# An antibody against a universal stress protein

A phenylalanine on a loop, with several antibody side chains gathered around it, was the landmark of this site. It belonged to our target, a nucleotide-binding universal stress protein of the UspA family from Alphaproteobacteria. All structures and binding effects here were computed, and only experiments could confirm them.

The target: MFRNILVSVDLEATFDWEKTFPTAVELAAQWSARLDVMTVIPDFGMSIVGQFFPRGYEQQMAHVVMERLRERADAALPAGMTVNHLVGEGNVYEAVLAMAEQRAVDLIVIGAHRPELRDYLLGPNAARVVRHATCSVLVVRHQ

The starting antibody Fv: VH: QVQLVQSGAEVKKPGASVKVSCKASGYISLLEVIHWVRQAPGQGLEWMGYIVINFGYPKYNEKFKGKATMTSDTSASTAYMELSSLRSDDTAVYYCAREIGNRYSLRYWGQGTTVTVSS VL: DIVMTQSPSTLSASVGDRVTITCKASQSVSRSLAWYQQKPGKAPKLLISDADTLESGVPSRFSGSGSGTEFTLTISSLQPDDFATYFCQQYYGGIYTFGQGTKLEIK

Computed backbone of the complex, before any changes:
């Protein structure tokens, strides 16, 4: 069974909040696993490390992102369930893989969404995570 | 749908300033970034900087610090770029361009604004 | 600053040809590289992001490869619509630079 689950979400992607995150929540509840929810933002040079935000005036953007992540995740959680909230910056698949290693993740949950690619099986970030991950990866699809 | 609509062409004399606008329509994400890119006649593309539109936080290519000032009006979903102390070599097409999601590549481009600086 | 150098500057080719355009970075940009197509009087169009990810609606004859300092755009069978100027762009480390462009002309 998996014990340390990391789910990657785009704050603005409806699919992630309607499908990807709820899937990770259900699995974490079923297996009594630790659940980390992570969003990756562009590299604005803020030097974010998970929940650590270095000091600087750009730090306010990182805090607003974290607050938004908490708001969205908490709205989708069953009563009494908690998650760890993480922010990464830079390239999505690289940040997800680095965080998975740092937090000893044994399952990565990601969405396969590419809104403009109805016929394709995987989006580019999902495909790269699957290719390069050293742990199990669950790709959540529209079906 | 995502669209970027820029202000119209400008003709200016050396020493003047110009302010180009870029109105974003459609969905605007929390961390939406609007880039500015110039192209002098017959030349390549040159990145000038970006602004995080909802926070008014610009980042400049060092070459354009002091020449360009990037601002935004969050309520109007509009980015602005002002060029000061215009010279003839500031004659160019100025594009705004937008990232999507956590991608850094520029998927959406405005139509361009031609700025002509002539005596 | 990371300098992006494209080669060749101009490329003459015929419909049906396989063409290759190279972009070299002065230091590693990992996979943080995009390719754009620009036709006269038009804004650039994104073709490829993250070195090898084809954008939606871009024909499959376009492909990208490379990482680190050397990157390649390939058009496997040139079509009339492909005669344009092509730019690479790096976005590593929060500074964005374009290559100088490659003009692809009909032979």
């Amino acid at each position: 069974m998996f014990r340390n689950i990391l789910v990657s979400v785009d704050l603005e992607a409806t699919f992630d909040w309607e499908k990807t995150f709820p899937t990770a929540v259900e699995l974490a509840a079923q297996w009594s696993a630790r659940l980390d929810v992570m969003t990756v933002i562009p590299d604005f040079g803020m030097s974010i490390v998970g929940q650590f935000f270095p000091r600087g005036y750009e730090q306010q953007m990182a805090h607003v992102v974290m607050e938004r992540l908490r708001e969205r995740a908490d709205a989708a959680l069953p009563a009494g369930m908690t998650v760890n909230h993480l922010v990464g910056e830079g390239n999505v698949y690289e940040a997800v893989l680095a965080m998975a290693e740092q937090r000893a993740v044994d399952l990565i949950v990601i969405g396969a969404h590419r809104p403009e690619l109805r016929d394709y099986l995987l989006g580019p970030n999902a495909a790269r995570v699957v290719r390069h991950a050293t742990c199990s990866v669950l790709v959540v699809r529209h079906q | 749908q995502v669209q970027l609509v820029q202000s119209g062409a400008e003709v200016k004399k050396p020493g003047a300033s110009v302010k180009v606008s870029c109105k974003a329509s459609g969905y605007i994400s929390l961390l939406e970034v609007i880039h500015w890119v110039r192209q002098a006649p017959g030349q390549g593309l040159e990145w000038m900087g970006y602004i995080v539109i909802n926070f008014g936080y610009p980042k400049y290519n060092e070459k354009f610090k002091g020449k360009a000032t990037m601002t935004s009006d969050t309520s109007a979903s509009t980015a602005y770029m002002e060029l000061s102390s215009l010279r003839s070599d500031d004659t160019a097409v100025y594009y705004c361009a937008r990232e999507i999601g956590n991608r850094y590549s520029l998927r959406y481009w405005g139509q361009g604004t031609t700025v002509t600086v002539s005596s | 600053d990371i300098v992006m150098t494209q080669s060749p500057s101009t490329l003459s080719a015929s419909v049906g040809d396989r063409v290759t355009i190279t972009c070299k970075a002065s230091q590693s940009v990992s996979r943080s590289l995009a390719w754009y197509q620009q036709k006269p009087g038009k804004a650039p169009k994104l073709l490829i992001s993250d070195a090898d990810t084809l954008e939606s609606g871009v024909p499959s004859r376009f492909s990208g490869s490379g990482s680190g300092t050397e990157f390649t755009l390939t058009i496997s069978s040139l079509q009339p619509d492909d005669f344009a100027t092509y730019f690479c762009q790096q976005y590593y480390g929060g500074i964005y630079t374009f290559g100088q462009g490659t003009k692809l002309e009909i032979k």

Numbering runs sequentially along each chain. I will label antibody residues heavy or light and call the best design so far the parent.

## Around target Phe44

We began with heavy S29D/L31V/E99V and light G93H. Heavy Leu31 nestled among target Ile41, Phe44, Met61 and Val65, while the other three grazed target Glu12, Pro42 and Asp43, respectively. The direction of predicted binding was steeply downward. No reliable pose emerged. Valine may have been too short for that hydrophobic patch, but four substitutions shared the result.

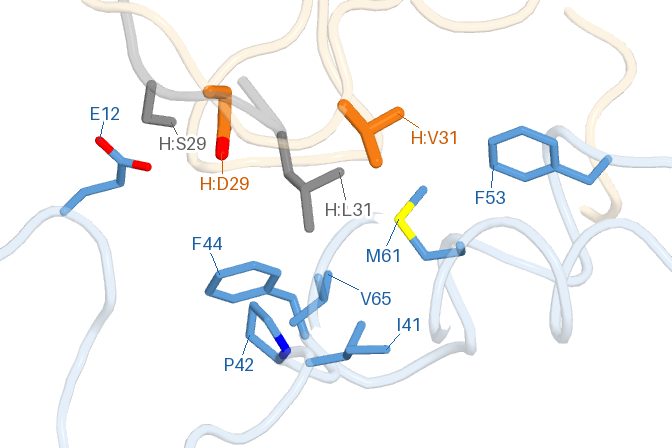
Heavy S29D/L31V near target Glu12, Phe44 and Met61, with old side chains gray, new ones orange and target residues blue. Dashes in these pictures mark polar contacts in a single prediction; the text goes by what most predictions agree on, which may be fewer bonds.

Heavy L31F changed only that leucine beside target Phe44. It was expected to lower affinity greatly, and the antibody's placement became uncertain. A rigid ring probably fitted poorly where leucine had sat.

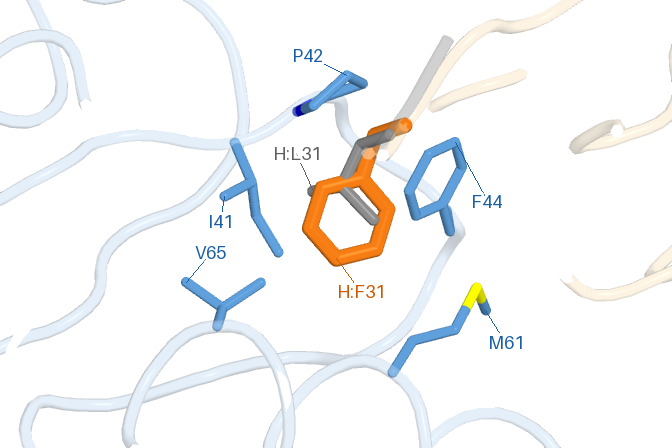
Heavy L31F among target Ile41, Phe44, Met61 and Val65.

## Between target Ile41 and Arg128

Next came heavy Y104M with light D52T. Heavy Tyr104 hydrogen-bonded to the backbone of target Ile41 and Gly90, and light Asp52 formed a salt bridge with target Arg128. Modelled binding afterward was, tentatively, much reduced. The complex had no dependable geometry. Methionine lacks tyrosine's hydroxyl, which may have mattered.

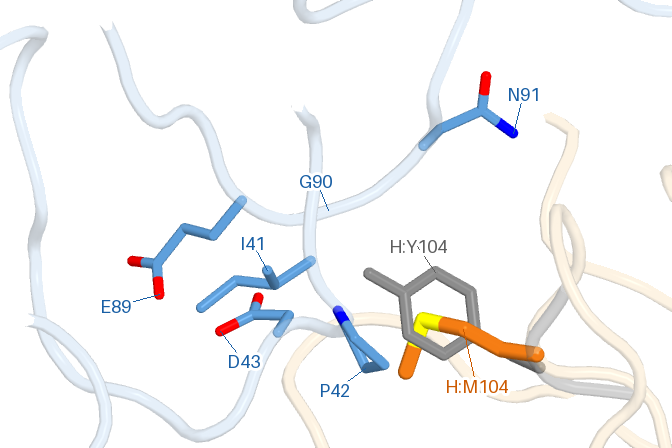
Heavy Y104M, overlaid on the parent's pose, near target Ile41 and Gly90.

Heavy Y57Q/Y104I replaced that same tyrosine and another, which hydrogen-bonded to target Gln60 and leaned on Met61. Should the binder carry both substitutions, the prediction ran, affinity would fall sharply. New contacts could not be assigned, though losing two aromatic rings plausibly cost packing.

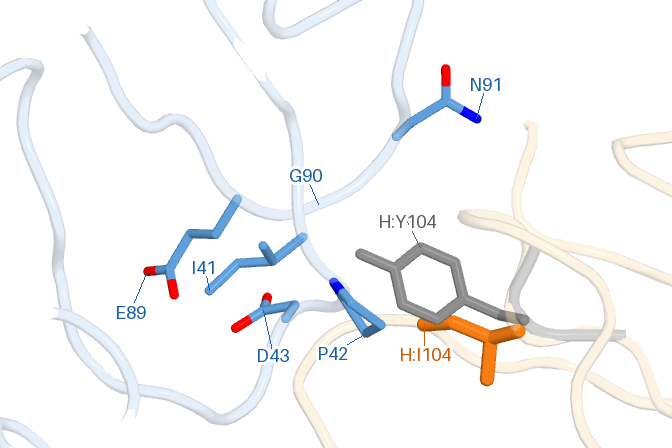
Heavy Y104I, overlaid on the parent's pose, beside target Pro42 and Asn91.

Then we had heavy Y27F/N102R with light R31A/T53A. Heavy Tyr27 hydrogen-bonded to target Glu12, and heavy Asn102 to the target Val40 backbone. Light Arg31 touched target Tyr93, and light Thr53 met target Pro124 and Arg128. Set against the parent, this was a far weaker predicted binder. It found no convincing position, perhaps because hydrogen-bonding groups were removed or arginine was too bulky.

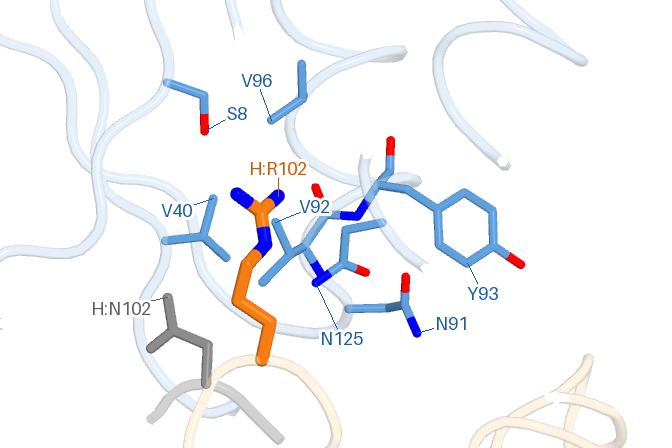
Heavy N102R, overlaid on the parent's pose, near target Val40 and Val92.

## The Met61 helix and the rim

In heavy F55H/Y57I/E99F/R107Y, the first two original residues rested on the helix bearing target Met61. Heavy Glu99 brushed target Pro42, and heavy Arg107 had no lasting partner. Computed binding pointed far downward. The pose was unresolved, and poorer packing along the helix was one possible cause.

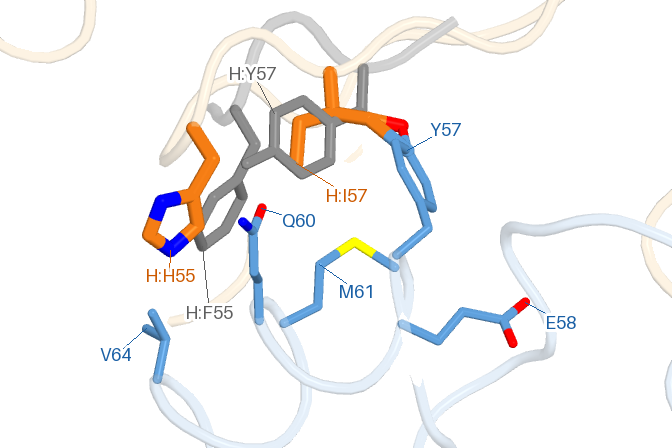
Heavy F55H/Y57I beside target Gln60, Met61 and Val64.

Heavy Y57T came with light S56E/G93E/G94K. The tyrosine contacted target Gln60 and Met61, the serine skimmed target Leu117, and both glycines skimmed target Asp43. Together the substitutions were expected to lower affinity severely. Without a trustworthy structure, I could only suspect the missing ring or strain in a loop stripped of its glycines.

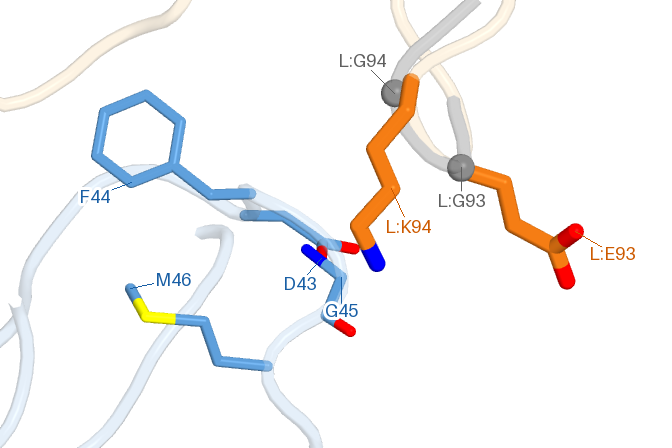
Light G93E/G94K, overlaid on the parent's pose, near target Asp43 and Phe44.

Heavy Y27A removed the side chain that hydrogen-bonded to target Glu12. Predicted binding was tentatively reduced, though less drastically than in the preceding variants. The pose was again uncertain, but this lone substitution suggested that the hydroxyl, the ring or both contributed.

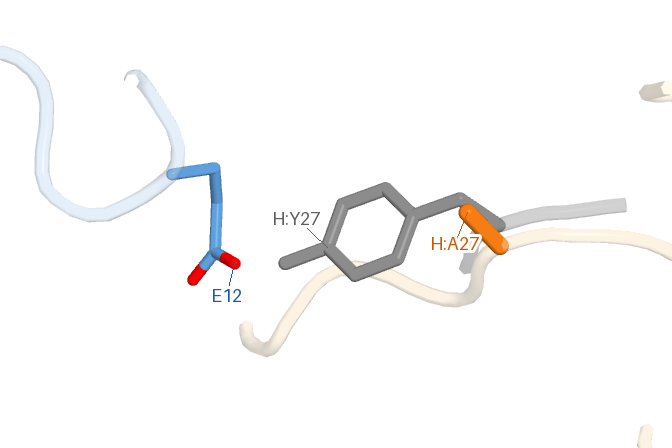
Heavy Y27A beside target Glu12.

Heavy R107K with light D52Y altered an arginine with no regular target contact and the aspartate paired with target Arg128. Should the binder carry these, its computed affinity would drop steeply. No clear arrangement was found. Losing the salt bridge need not have been the cause, since tyrosine's bulk or a shifted heavy-chain loop could also explain it.

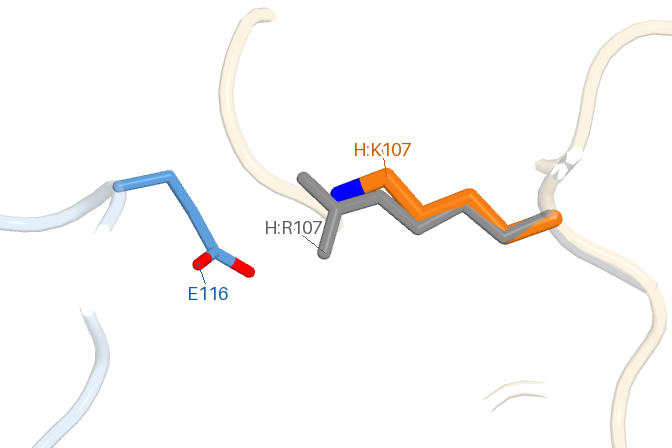
Heavy R107K, overlaid on the parent's pose, near target Glu116.

## Target Pro42 and its neighbours

Heavy E99Y replaced the glutamate that just reached target Pro42. Compared with the parent, this variant was a stronger predicted binder, and it became the new parent. The tyrosine packed against the proline, probably suiting that nonpolar ring better than a carboxylate did. Valine and phenylalanine had appeared here only alongside other substitutions, so their own effects remained unknown.

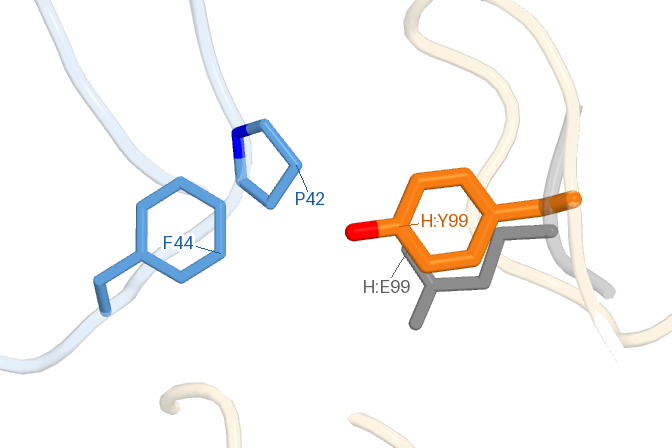
Heavy E99Y beside target Pro42 and Phe44.

Heavy L31W with light T53I changed the leucine lying against target Phe44, Met61 and Val65, and a threonine now only glancing off target Arg114, Pro124 and Arg128. The predicted direction for binding was sharply downward. No pose could be trusted. With valine, phenylalanine and tryptophan all appearing in poor variants, the patch seemed particular about leucine's shape.

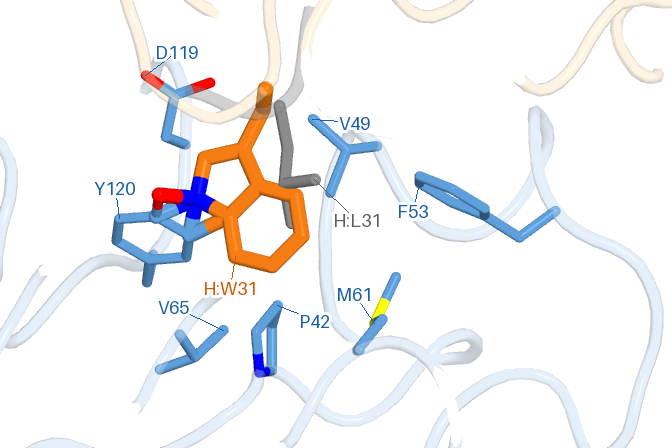
Heavy L31W near target Pro42, Met61 and Val65.

In heavy S29P/N102Q, the old serine grazed target Glu12, and the asparagine, in this parent, simply rested on target Val92. The pair was expected to raise affinity, and both were carried forward. Heavy Pro29 packed against target Glu12. Heavy Gln102 touched target Asp10 and Val92 and restored the starting design's hydrogen bond to the target Val40 backbone, while heavy Arg103 gained contact with target Pro124. Glutamine's reach, proline's stiffness or both may have helped.

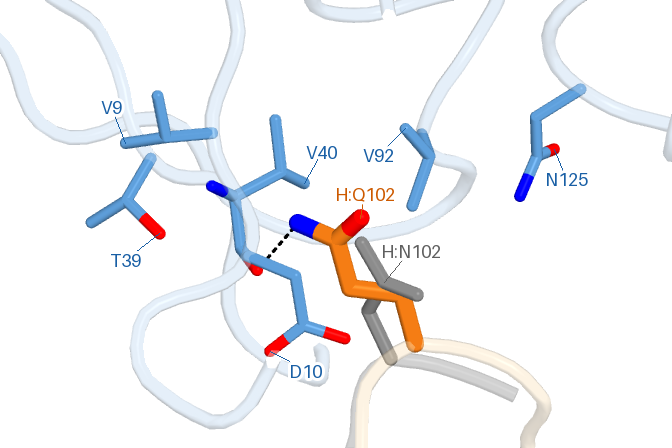
Heavy N102Q among target Asp10, Val40 and Val92.

## From target Met61 to Tyr93

Heavy V52M/F55I was combined with light R31W/D50V. The heavy pair covered target Phe44, Met61 and Val64. Light Arg31 lay against target Arg128, to which light Asp50 hydrogen-bonded through its own backbone. Modelled binding was tentatively reduced, so the parent stayed.

Heavy Met52 kept valine's contacts, light Trp31 spanned target Tyr93 and Arg128, and light Val50 added target Pro124. However, heavy Ile55 traded target Val64 for target Tyr57, and heavy Tyr57 left target Met61. Heavy Tyr104 exchanged its two hydrogen bonds for one to the target Val40 backbone. Those shifts may have outweighed the added packing.

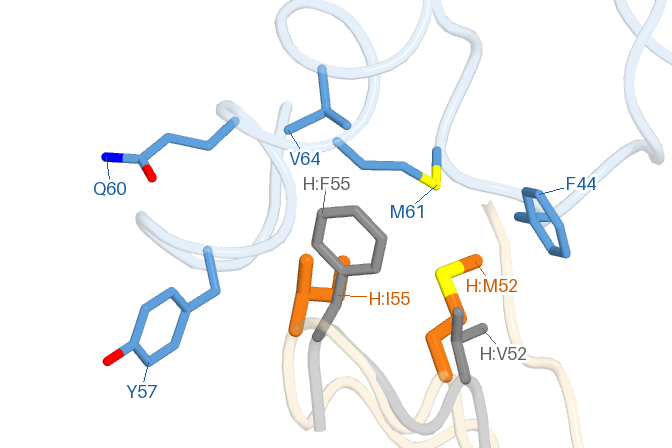
Heavy V52M/F55I near target Phe44, Tyr57, Met61 and Val64.

Heavy Y50A/Y57F changed tyrosines resting on target Phe44 and Met61, respectively. Should the binder carry this pair, its predicted affinity would fall a long way. The binding geometry was undetermined. Alanine may have left a gap beside target Phe44, although the hydroxyl lost from heavy Tyr57 could also have mattered.

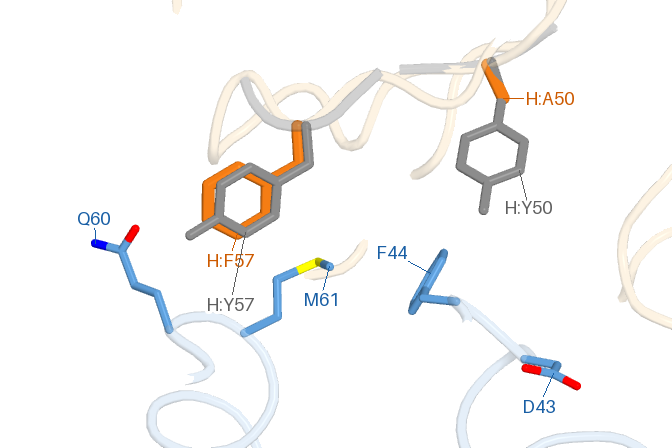
Heavy Y50A/Y57F, overlaid on the parent's pose, beside target Phe44 and Met61.

Heavy Q102S/Y104R replaced the side chains bonded to the target backbone at Val40, Ile41 and Gly90. Beside the parent, this variant was modelled as a much weaker binder. Heavy Ser102 hydrogen-bonded to target Asn125 instead, and heavy Arg104 kept only the packing with target Pro42. Losing those backbone bonds was a likely reason.

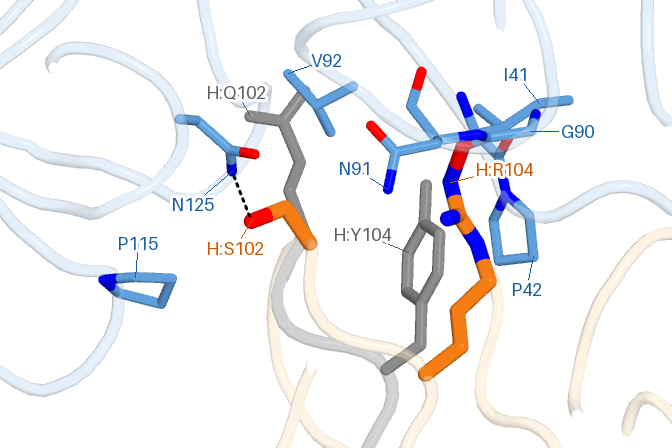
Heavy Q102S/Y104R near target Ile41, Pro42, Gly90 and Asn125.

Heavy R103S came with light R31Y/D52P/G94E. Heavy Arg103 touched target Pro124, light Arg31 and Asp52 both met target Arg128, and light Gly94 brushed target Asp43. Predicted binding moved upward, and all four substitutions were kept.

Light Tyr31 packed against target Tyr93 and Arg128, replacing a like-charge pairing with an aromatic contact. Light Ser32 and Tyr92 gained hydrogen bonds to target Asn91 and Glu94, respectively. These gains perhaps offset the costs: light Pro52 gave up the salt bridge, heavy Ser103 had no stable contact, and light Glu94 sat near the similarly negative target Asp43. No single substitution could take the credit.

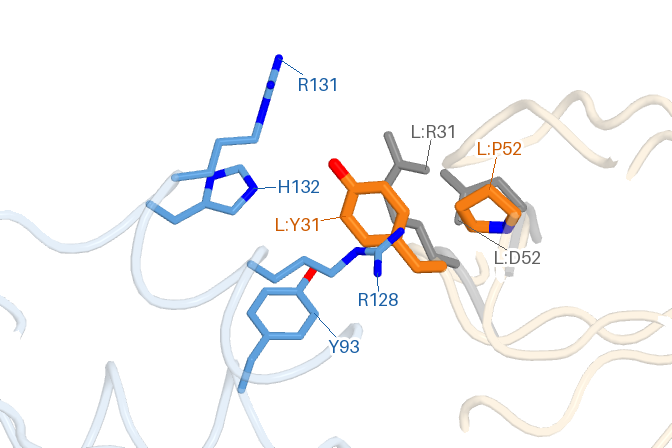
Light R31Y/D52P near target Tyr93 and Arg128.

## The whole interface

That variant was the best overall, and its predicted binding was far better than that of the start. It carried heavy S29P/E99Y/N102Q/R103S and light R31Y/D52P/G94E.

Its sequence: VH: QVQLVQSGAEVKKPGASVKVSCKASGYIPLLEVIHWVRQAPGQGLEWMGYIVINFGYPKYNEKFKGKATMTSDTSASTAYMELSSLRSDDTAVYYCARYIGQSYSLRYWGQGTTVTVSS VL: DIVMTQSPSTLSASVGDRVTITCKASQSVSYSLAWYQQKPGKAPKLLISDAPTLESGVPSRFSGSGSGTEFTLTISSLQPDDFATYFCQQYYGEIYTFGQGTKLEIK

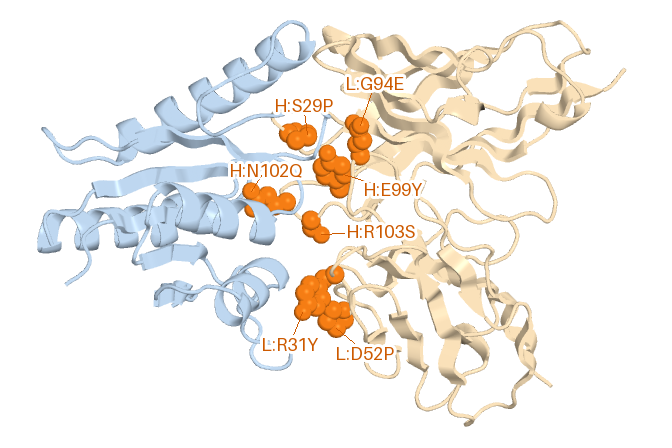
The final complex, with the target pale blue, the binder pale orange and side chains differing from the start as orange spheres.

So what did this target want? Around target Phe44 and the Met61 helix, the predictions favored a closely fitted hydrophobic surface. Heavy Leu31 had the clearest support, accompanied by heavy Val52 and the rings of heavy Tyr50, Phe55 and Tyr57. Single substitutions also supported heavy Tyr27 beside target Glu12 and heavy Tyr99 against target Pro42.

On evidence from combined substitutions, the predictions favored polar side chains able to reach the target's backbone: heavy Gln102 for target Val40, and heavy Tyr104 for target Ile41 and Gly90. They also favored a design with a neutral aromatic, light Tyr31, facing target Tyr93 and Arg128, where the neighbouring salt bridge was dispensable.

The changes to avoid, by these predictions, were resizing heavy Leu31, stripping the aromatic rings around target Phe44 and Met61, and giving up hydrogen bonds to the target's backbone.